Designing a nanobody against a Sphingobacterium YceI-like protein

The starting design is a 123-residue nanobody that sets all three binding loops against its target, a lipid/polyisoprenoid-binding YceI-like domain-containing protein from Sphingobacterium.

Target sequence: MKTLFITCLALCVSHITLAQEAVNFKLNPEIGKLLRFNMFMKTDIDGPKSVIMDMNMKMEMLPAKKENENFTIENIIKTIKADINAEMMTVSYNSEEESTDETTKMIGEQLSRIINKKISSIVSEKGKTIDVNLPTSFVAQGFDASSFSKMSPTFPDNEVTPGESWESITEVNENPLFSTIEMTSTFLEENDEGYVIDIQGKMLHSSGEEIGTMKGSYTLDKQTHFTVASAIKTTIEVQGSTIISDVEMTVD

Starting sequence: DVQLVESGGGLVQPGGSLRLSCAASGRTDYNYAMGWFRQAPGKEREFIGAINLSSGYTYYALSEKGRFTISRDNSKNTLYLQMNSLRPEDTAVYYCAAGLLPIVGLPDFYAYWGQGTLVTVSS

A model of the two together, with the target as the first chain:
């Protein structure tokens, strides 16, 4: 009787599911370790004009230094492949090949201005972008700080377990379409690839009007919490146009 | 939703100067860029240059060599094209355009167009 009871208790204990661990998300990349990644972007504009643009970029990211709780992150675009399908034209550009027609040359001359240009960002341990130093060539192409603040989710100050959510607000300067991104982030799961963070966001015009949505996921390295993969979709409806952008990033 | 009206075109002698204006109305605060194009008789529409409406940065066609200057009055939603040292080959209809894409000078990226203003450079 006593021996059967002890054996039964041991078997019951062995079937107890382990509680999921809370994670204190903090960026901790290896300083000086160059990361190579691929970024795929599809932009579909439907309105008075219809344009589909597919861009493939090979990029390098370097965590250059840490000062206090902040990281300096350097990004460089190495190659661009762009396929543009518009109502009156089709263009295929490849930065690694010479352009064969005048339209492709004109596109290539504009896109080549952002190749091999260093973008320097200061990011907190909690993934908040503090500063972005964009070269003039990027500003001329319409990039702003918000273009580079989405490389990492913003983390809460507290530990979180899978299923928990948090809110964040990003202010955007010098963007004509929206001034604010309100984000809800959820720690979905730990899997073989890393920690998965789900995001859902609203994009607000300076008037307070919601003009778009953002949704997607980040997969974070379990040790560094650096993004190793992301897939983010934005949808903006403005002035009779629908702009859908799908951006995927994967580390090599 | 956006209306663009060009003005200031006309007859000018070679070597002269002319300033074009583009008055914008409607929901212009959602556009990334405004730009100038021109079309000479029998030719394709040619990009001149554009301004990013958020940053104020201007950029010009690679063939442009500094005779033309784009500026904007932020308070009046008005875009300007200052043209100096005009030549007979500058004779064209000049168009103002507004677009939702910031990065290229292709007509297909501009959703809204003015009716154009004629510039004739002749003695």
């Amino acid at each position: 009787m006593k021996t059967l009871f002890i054996t039964c208790l041991a078997l019951c204990v062995s079937h107890i599911t382990l509680a999921q661990e809370a994670v204190n998300f903090k960026l901790n990349p290896e300083i000086g370790k160059l990361l190579r990644f691929n970024m795929f972007m599809k932009t579909d504009i439907d309105g008075p004009k219809s344009v589909i643009m597919d861009m493939n970029m090979k990029m390098e990211m370097l965590p250059a230094k840490k000062e206090n709780e902040n990281f300096t992150i350097e990004n460089i675009i190495k190659t661009i492949k762009a396929d543009i399908n518009a109502e009156m034209m089709t263009v295929s550009y490849n930065s690694e090949e010479e352009s064969t027609d005048e339209t492709t040359k004109m596109i290539g001359e504009q896109l080549s201005r952002i190749i091999n240009k260093k973008i320097s960002s200061i990011v907190s341990e909690k993934g908040k972008t503090i500063d972005v130093n964009l070269p003039t060539s990027f500003v001329a192409q319409g990039f702003d700080a918000s273009s580079f603040s989405k490389m990492s989710p913003t983390f809460p100050d507290n530990e979180v377990t899978p299923g928990e959510s948090w809110e964040s607000i990003t202010e955007v300067n010098e963007n004509p379409l929206f001034s604010t991104i309100e984000m809800t982030s959820t720690f979905l799961e730990e899997n073989d690839e890393g920690y998965v963070i789900d995001i859902q966001g609203k994009m607000l015009h300076s008037s307070g009007e919601e003009i778009g949505t953002m949704k997607g996921s980040y997969t974070l390295d379990k040790q560094t919490h650096f993004t190793v993969a992301s897939a983010i979709k934005t949808t903006i409806e403005v002035q009779g146009s629908t702009i859908i952008s799908d951006v995927e990033m994967t580390v090599d | 939703d956006v209306q663009l009206v060009e003005s200031g075109g006309g007859l000018v002698q070679p070597g002269g100067s002319l300033r074009l204006s583009c008055a914008a109305s409607g929901r212009t605060d959602y556009n990334y860029a405004m730009g100038w194009f021109r079309q000479a008789p029998g030719k394709e529409r040619e990009f001149i240059g554009a301004i990013n409406l958020s940053s104020g940065y201007t950029y010009y066609a690679l063939s442009e060599k500094g005779r033309f200057t784009i500026s904007r009055d932020n308070s009046k939603n008005t875009l300007y094209l200052q043209m100096n040292s005009l030549r007979p080959e500058d004779t064209a209809v000049y168009y103002c355009a507004a677009g939702l894409l910031p990065i290229v000078g292709l007509p297909d990226f501009y959703a809204y167009w003015g009716q154009g203003t004629l510039v004739t450079v002749s003695s």

Every complex here is modelled, so structures and binding outcomes are predictions rather than measurements. Numbering is sequential along each chain, not by an antibody scheme.

In CDR1, the binder's Tyr30 lies against target Leu177, His205, Val238 and Gln239 and hydrogen-bonds to Glu209, which also pairs with binder Arg27. In CDR2, Tyr57 rests on target Thr136 and Ala140. CDR3 supplies Leu101, Ile103, Leu106 and Phe109 to largely nonpolar target strands and a helix. Each round edits the best binder so far, called the incumbent.

1. How does a variant with lysine in place of Tyr57 and glycine in place of Asp108 stack up against the incumbent? Prediction: Far behind it. Tyr57 normally covers target Thr136 and Ala140, while Asp108 touches target Ala86 and hydrogen-bonds to the Met88 backbone. The variant cannot be placed reliably, so lost packing and a looser CDR3 are only possible causes.

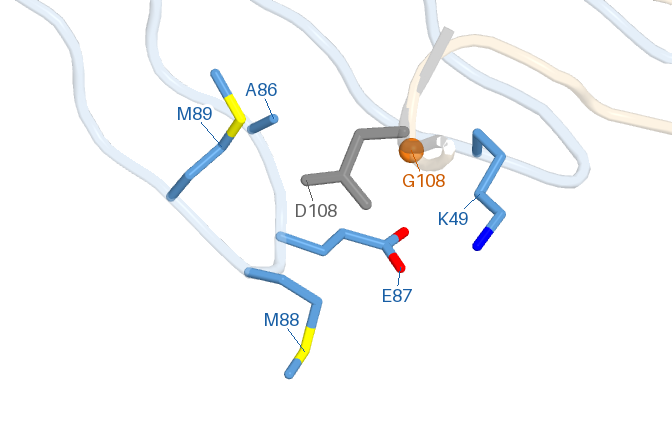
Glycine in place of Asp108, overlaid on the incumbent's pose, with the old residue gray, the new orange, and target residues including Ala86 and Met88 blue. Here and below, any dashes link polar atoms that lie close in one sampled model; the text counts only contacts that most of the models share.

2. Does leucine in place of Asp29, with asparagine in place of Tyr59, qualify as an improvement? Prediction: It doesn't; binding goes down. Leu29 cannot keep aspartate's hydrogen bond to target His205, and neighbouring CDR1 residues lose contacts. Asn59 gains hydrogen bonds to target Gln110 and Arg113, apparently too little to compensate.

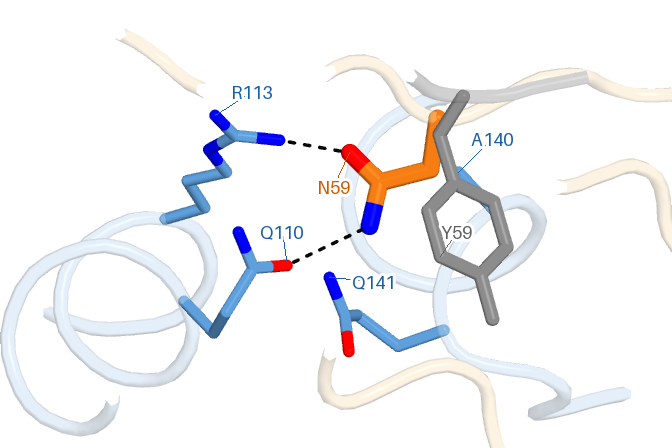
Asparagine in place of Tyr59, near target Gln110, Arg113 and Ala140.

3. Is binding better, worse or the same with tryptophan in place of both Tyr59 and Leu100? Prediction: About the same, so the incumbent stays. The original residues only graze the target, whereas Trp59 meets target Gln110 and Trp100 covers target Ile45, Ser241 and Ile243. Contacts lost by binder Ser54, Ile103 and Ala111 may cancel that gain.

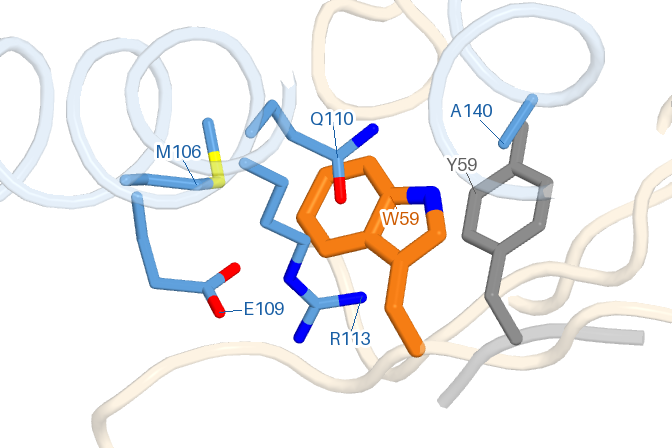
Tryptophan in place of Tyr59, near target Glu109, Gln110 and Arg113.

4. What does proline in place of Asp108, with tryptophan in place of Tyr112, do to affinity? Prediction: Reduces it. The original residues hydrogen-bond to the target backbone at Met88 and Gln239, respectively. Proline removes a polar side chain and may distort the loop, but the variant's position is too uncertain to tell.

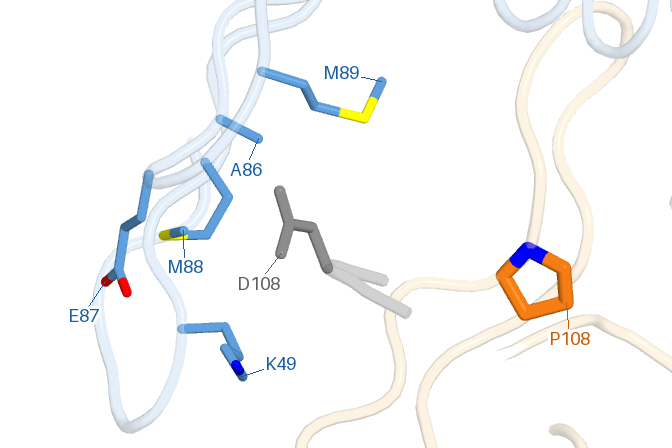
Proline in place of Asp108, overlaid on the incumbent's pose near target Ala86 and Met88.

5. What happens to binding with asparagine in place of Tyr30 and arginine in place of Tyr59? Prediction: It gets much weaker. No dependable arrangement emerges for this variant. Tyr59 has little contact to lose, so suspicion falls on position 30, where asparagine seems too small and polar to replace a ring lying against target Leu177 and Val238.

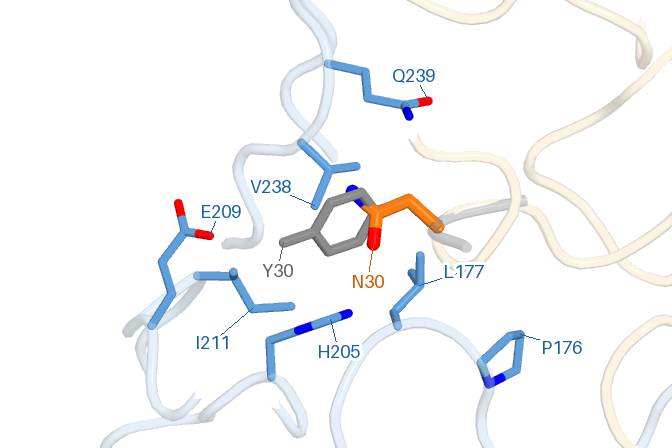
Asparagine in place of Tyr30, near target Leu177, His205, Glu209 and Val238.

6. How does proline in place of Gly105, with glutamine in place of Ala111, compare with the incumbent? Prediction: Ahead of it, and both edits carry forward. Gly105 merely brushes target Gln110, while proline nestles against Met106 and Ile107 on the target helix and may also stiffen CDR3. Gln111 gives up alanine's packing against target Pro48. Proline looks the likelier contributor, though the edits are not tested separately.

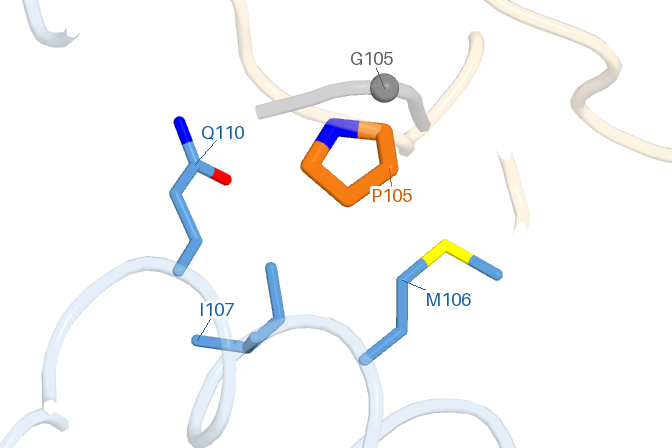
Proline in place of Gly105, near target Met106, Ile107 and Gln110.

7. If only gains in binding count, does glycine in place of Tyr30, with valine in place of Tyr110, qualify? Prediction: It doesn't; binding drops sharply. Gly30 loses the ring's broad packing and the hydrogen bond to target Glu209. Position 110 only skims target Lys49 either way, which again points to Tyr30 as an anchor.

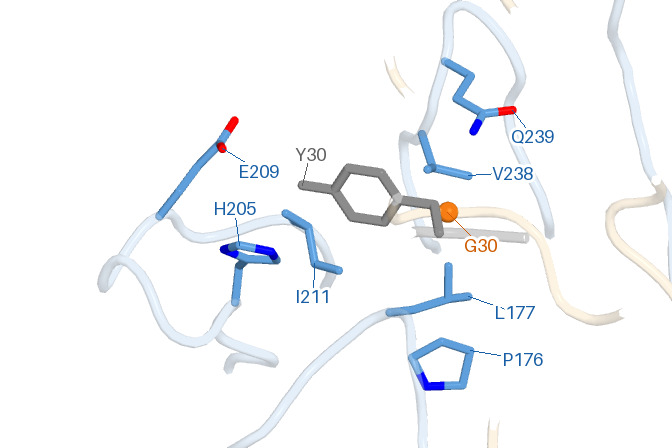
Glycine in place of Tyr30, near target Leu177, Glu209, Val238 and Gln239.

8. Is a variant with glutamine in place of Asn31 and arginine in place of Tyr59 better, worse or the same? Prediction: Worse. In the incumbent, Tyr59 now hydrogen-bonds to target Glu109 and the Met106 backbone. Arg59 makes a salt bridge with that glutamate, and binder Gln31 gains a hydrogen bond to target Gln239. These attractive-looking contacts do not explain the decline.

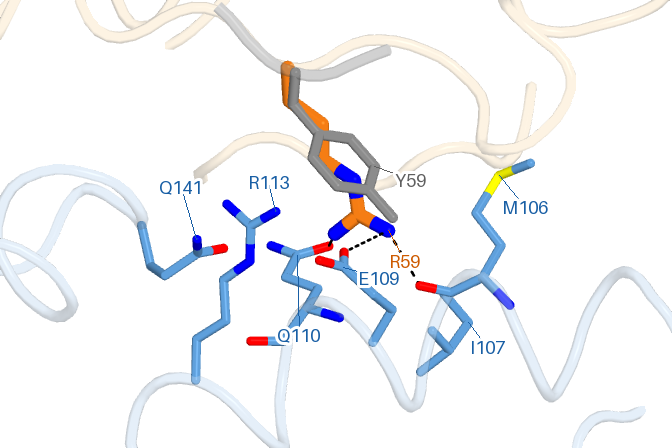
Arginine in place of Tyr59, near target Met106, Glu109 and Gln110.

9. What do leucine in place of Asn31 and lysine in place of Ser54 do to affinity? Prediction: They leave it about level, and neither is kept. Position 31 still hardly reaches target Pro176. Lys54 leans on target Glu174 more than serine does, but forms no salt bridge, which may be why little changes.

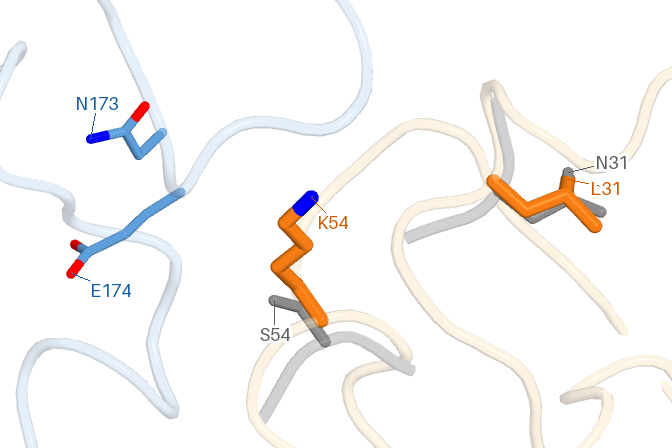
Lysine in place of Ser54 and leucine in place of Asn31, with target Asn173 and Glu174.

10. What happens if we go with serine in place of Tyr57 and valine in place of Pro105? Prediction: Binding is roughly unchanged, and the incumbent stays. Ser57 loses a hydrogen bond to target Arg113 but touches Val139 and Ala140. Val105 preserves proline's contacts with target Met106 and Ile107, suggesting that compact nonpolar bulk may matter more here than rigidity.

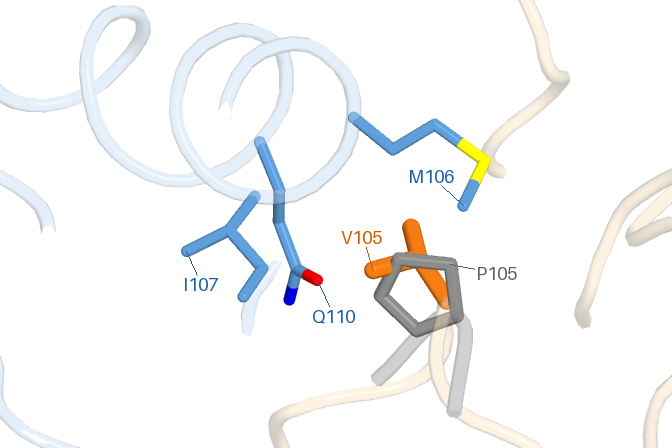
Valine in place of Pro105, near target Met106, Ile107 and Gln110.

11. How does leucine in place of both Arg27 and Asp108 stack up? Prediction: Far behind the incumbent. Before the edits, Arg27 bonds through its backbone to target Gln239, and Asp108 rests on target Ala86. The variant has no trustworthy placement. Plausibly, leucine is a poor substitute for charged residues near target Glu209 and Lys49.

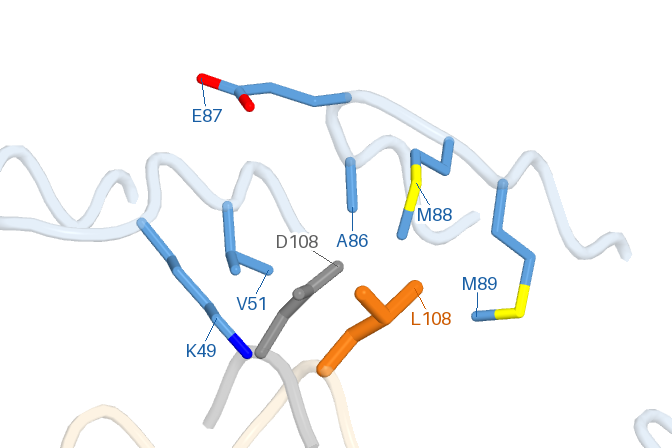
Leucine in place of Asp108, near target Lys49, Ala86 and Met88.

12. Does glutamate in place of Asp29, with tryptophan in place of Asn52, qualify as a gain? Prediction: It qualifies; binding goes up, and both edits are kept. Position 29 remains peripheral. Asn52 scarcely reaches target Gly142, whereas tryptophan spreads across target Gln110, Ala140 and Gln141, probably filling unused space.

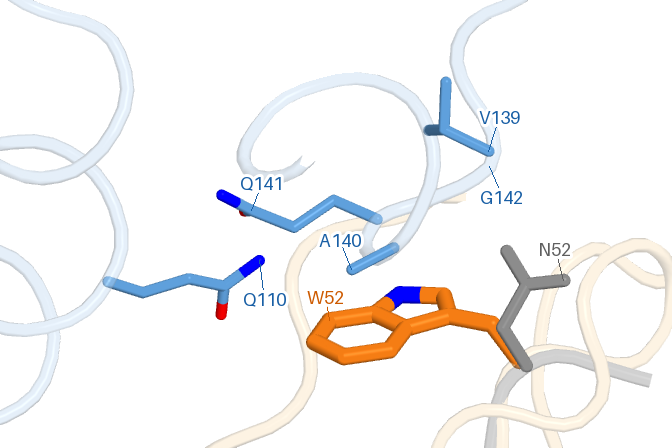
Tryptophan in place of Asn52, near target Gln110, Ala140 and Gln141.

13. Is binding better, worse or the same with phenylalanine in place of Tyr59 and proline in place of Tyr112? Prediction: Worse. Lacking a hydroxyl, Phe59 loses the hydrogen bond to target Glu109. Pro112 forfeits packing against target Pro48 and hydrogen bonds to Gln239 and Ser241. Either loss could be responsible.

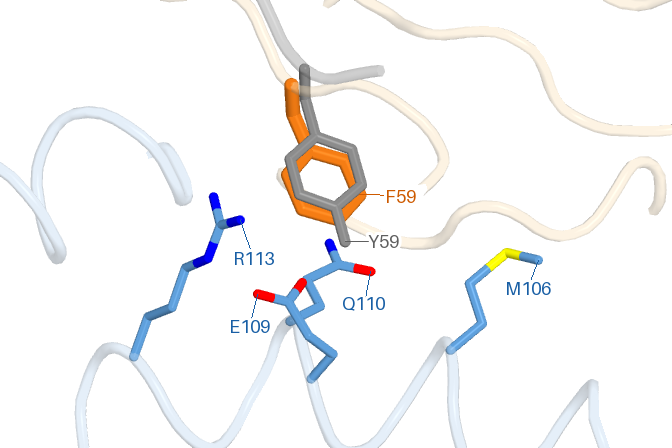
Phenylalanine in place of Tyr59, near target Glu109, Gln110 and Arg113.

14. What does phenylalanine in place of Trp52, with leucine in place of Phe109, do to affinity? Prediction: Raises it, and both edits carry forward. Phe52 keeps target Ala140 and Gln141 while trading Gln110 for Gly142. Position 109 shifts from target Met53 and Ile84 to Val51, and binder Leu100 and Leu101 gain packing. The smaller side chains may let the loops settle more snugly.

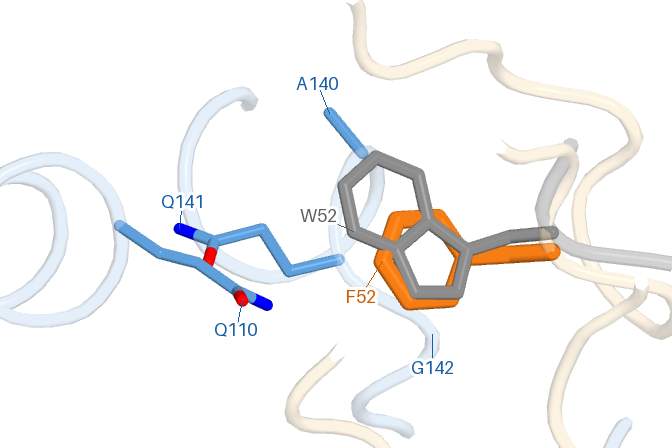
Phenylalanine in place of Trp52, near target Ala140, Gln141 and Gly142.

15. What happens to binding with isoleucine in place of Thr28 and aspartate in place of Asn31? Prediction: It gets much weaker. Neither position makes much contact before or after. However, binder Arg27 loses its salt bridge to target Glu209, and binder Tyr30 its packing against target His205, suggesting an indirect disturbance of CDR1.

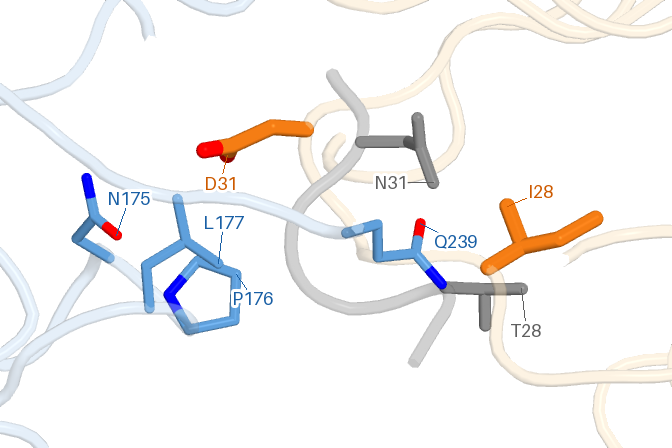
Aspartate in place of Asn31 and isoleucine in place of Thr28, with target Asn175, Leu177 and Gln239.

The best design is the one from round 14, with a confidently modelled interface and predicted binding far better than the start's. Its new residues are Glu29, Phe52, Pro105, Leu109 and Gln111.

Final sequence: DVQLVESGGGLVQPGGSLRLSCAASGRTEYNYAMGWFRQAPGKEREFIGAIFLSSGYTYYALSEKGRFTISRDNSKNTLYLQMNSLRPEDTAVYYCAAGLLPIVPLPDLYQYWGQGTLVTVSS

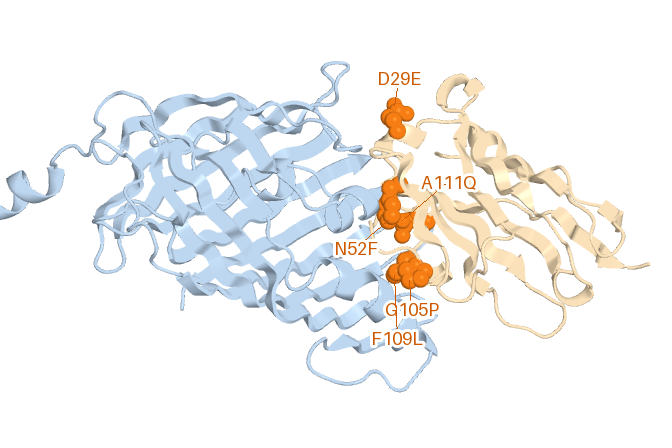
The final complex, with the target pale blue, the binder pale orange and side chains that differ from the start as orange spheres.

What does this target want from a binder? Because the edits come in pairs, preferences at single positions are inferences. The predictions favor binder Tyr30 against target Leu177, His205 and Val238, with Arg27 pairing with target Glu209. They favor an aromatic ring at binder position 52 over target Ala140 and Gln141, and proline or valine at 105 against target Met106. Nonpolar CDR3 residues at 100, 101, 103, 106 and 109 cover the target's hydrophobic surface, where larger is not necessarily better.

Around that core, the predictions favor keeping the binder's hydrogen-bonding Tyr59 and Tyr112, and its Asp108, which ends up paired with target Lys49. They argue against disturbing CDR1, and especially against shrinking Tyr30 or replacing Asp108 with a nonpolar residue or glycine, since every such variant is predicted to bind less well.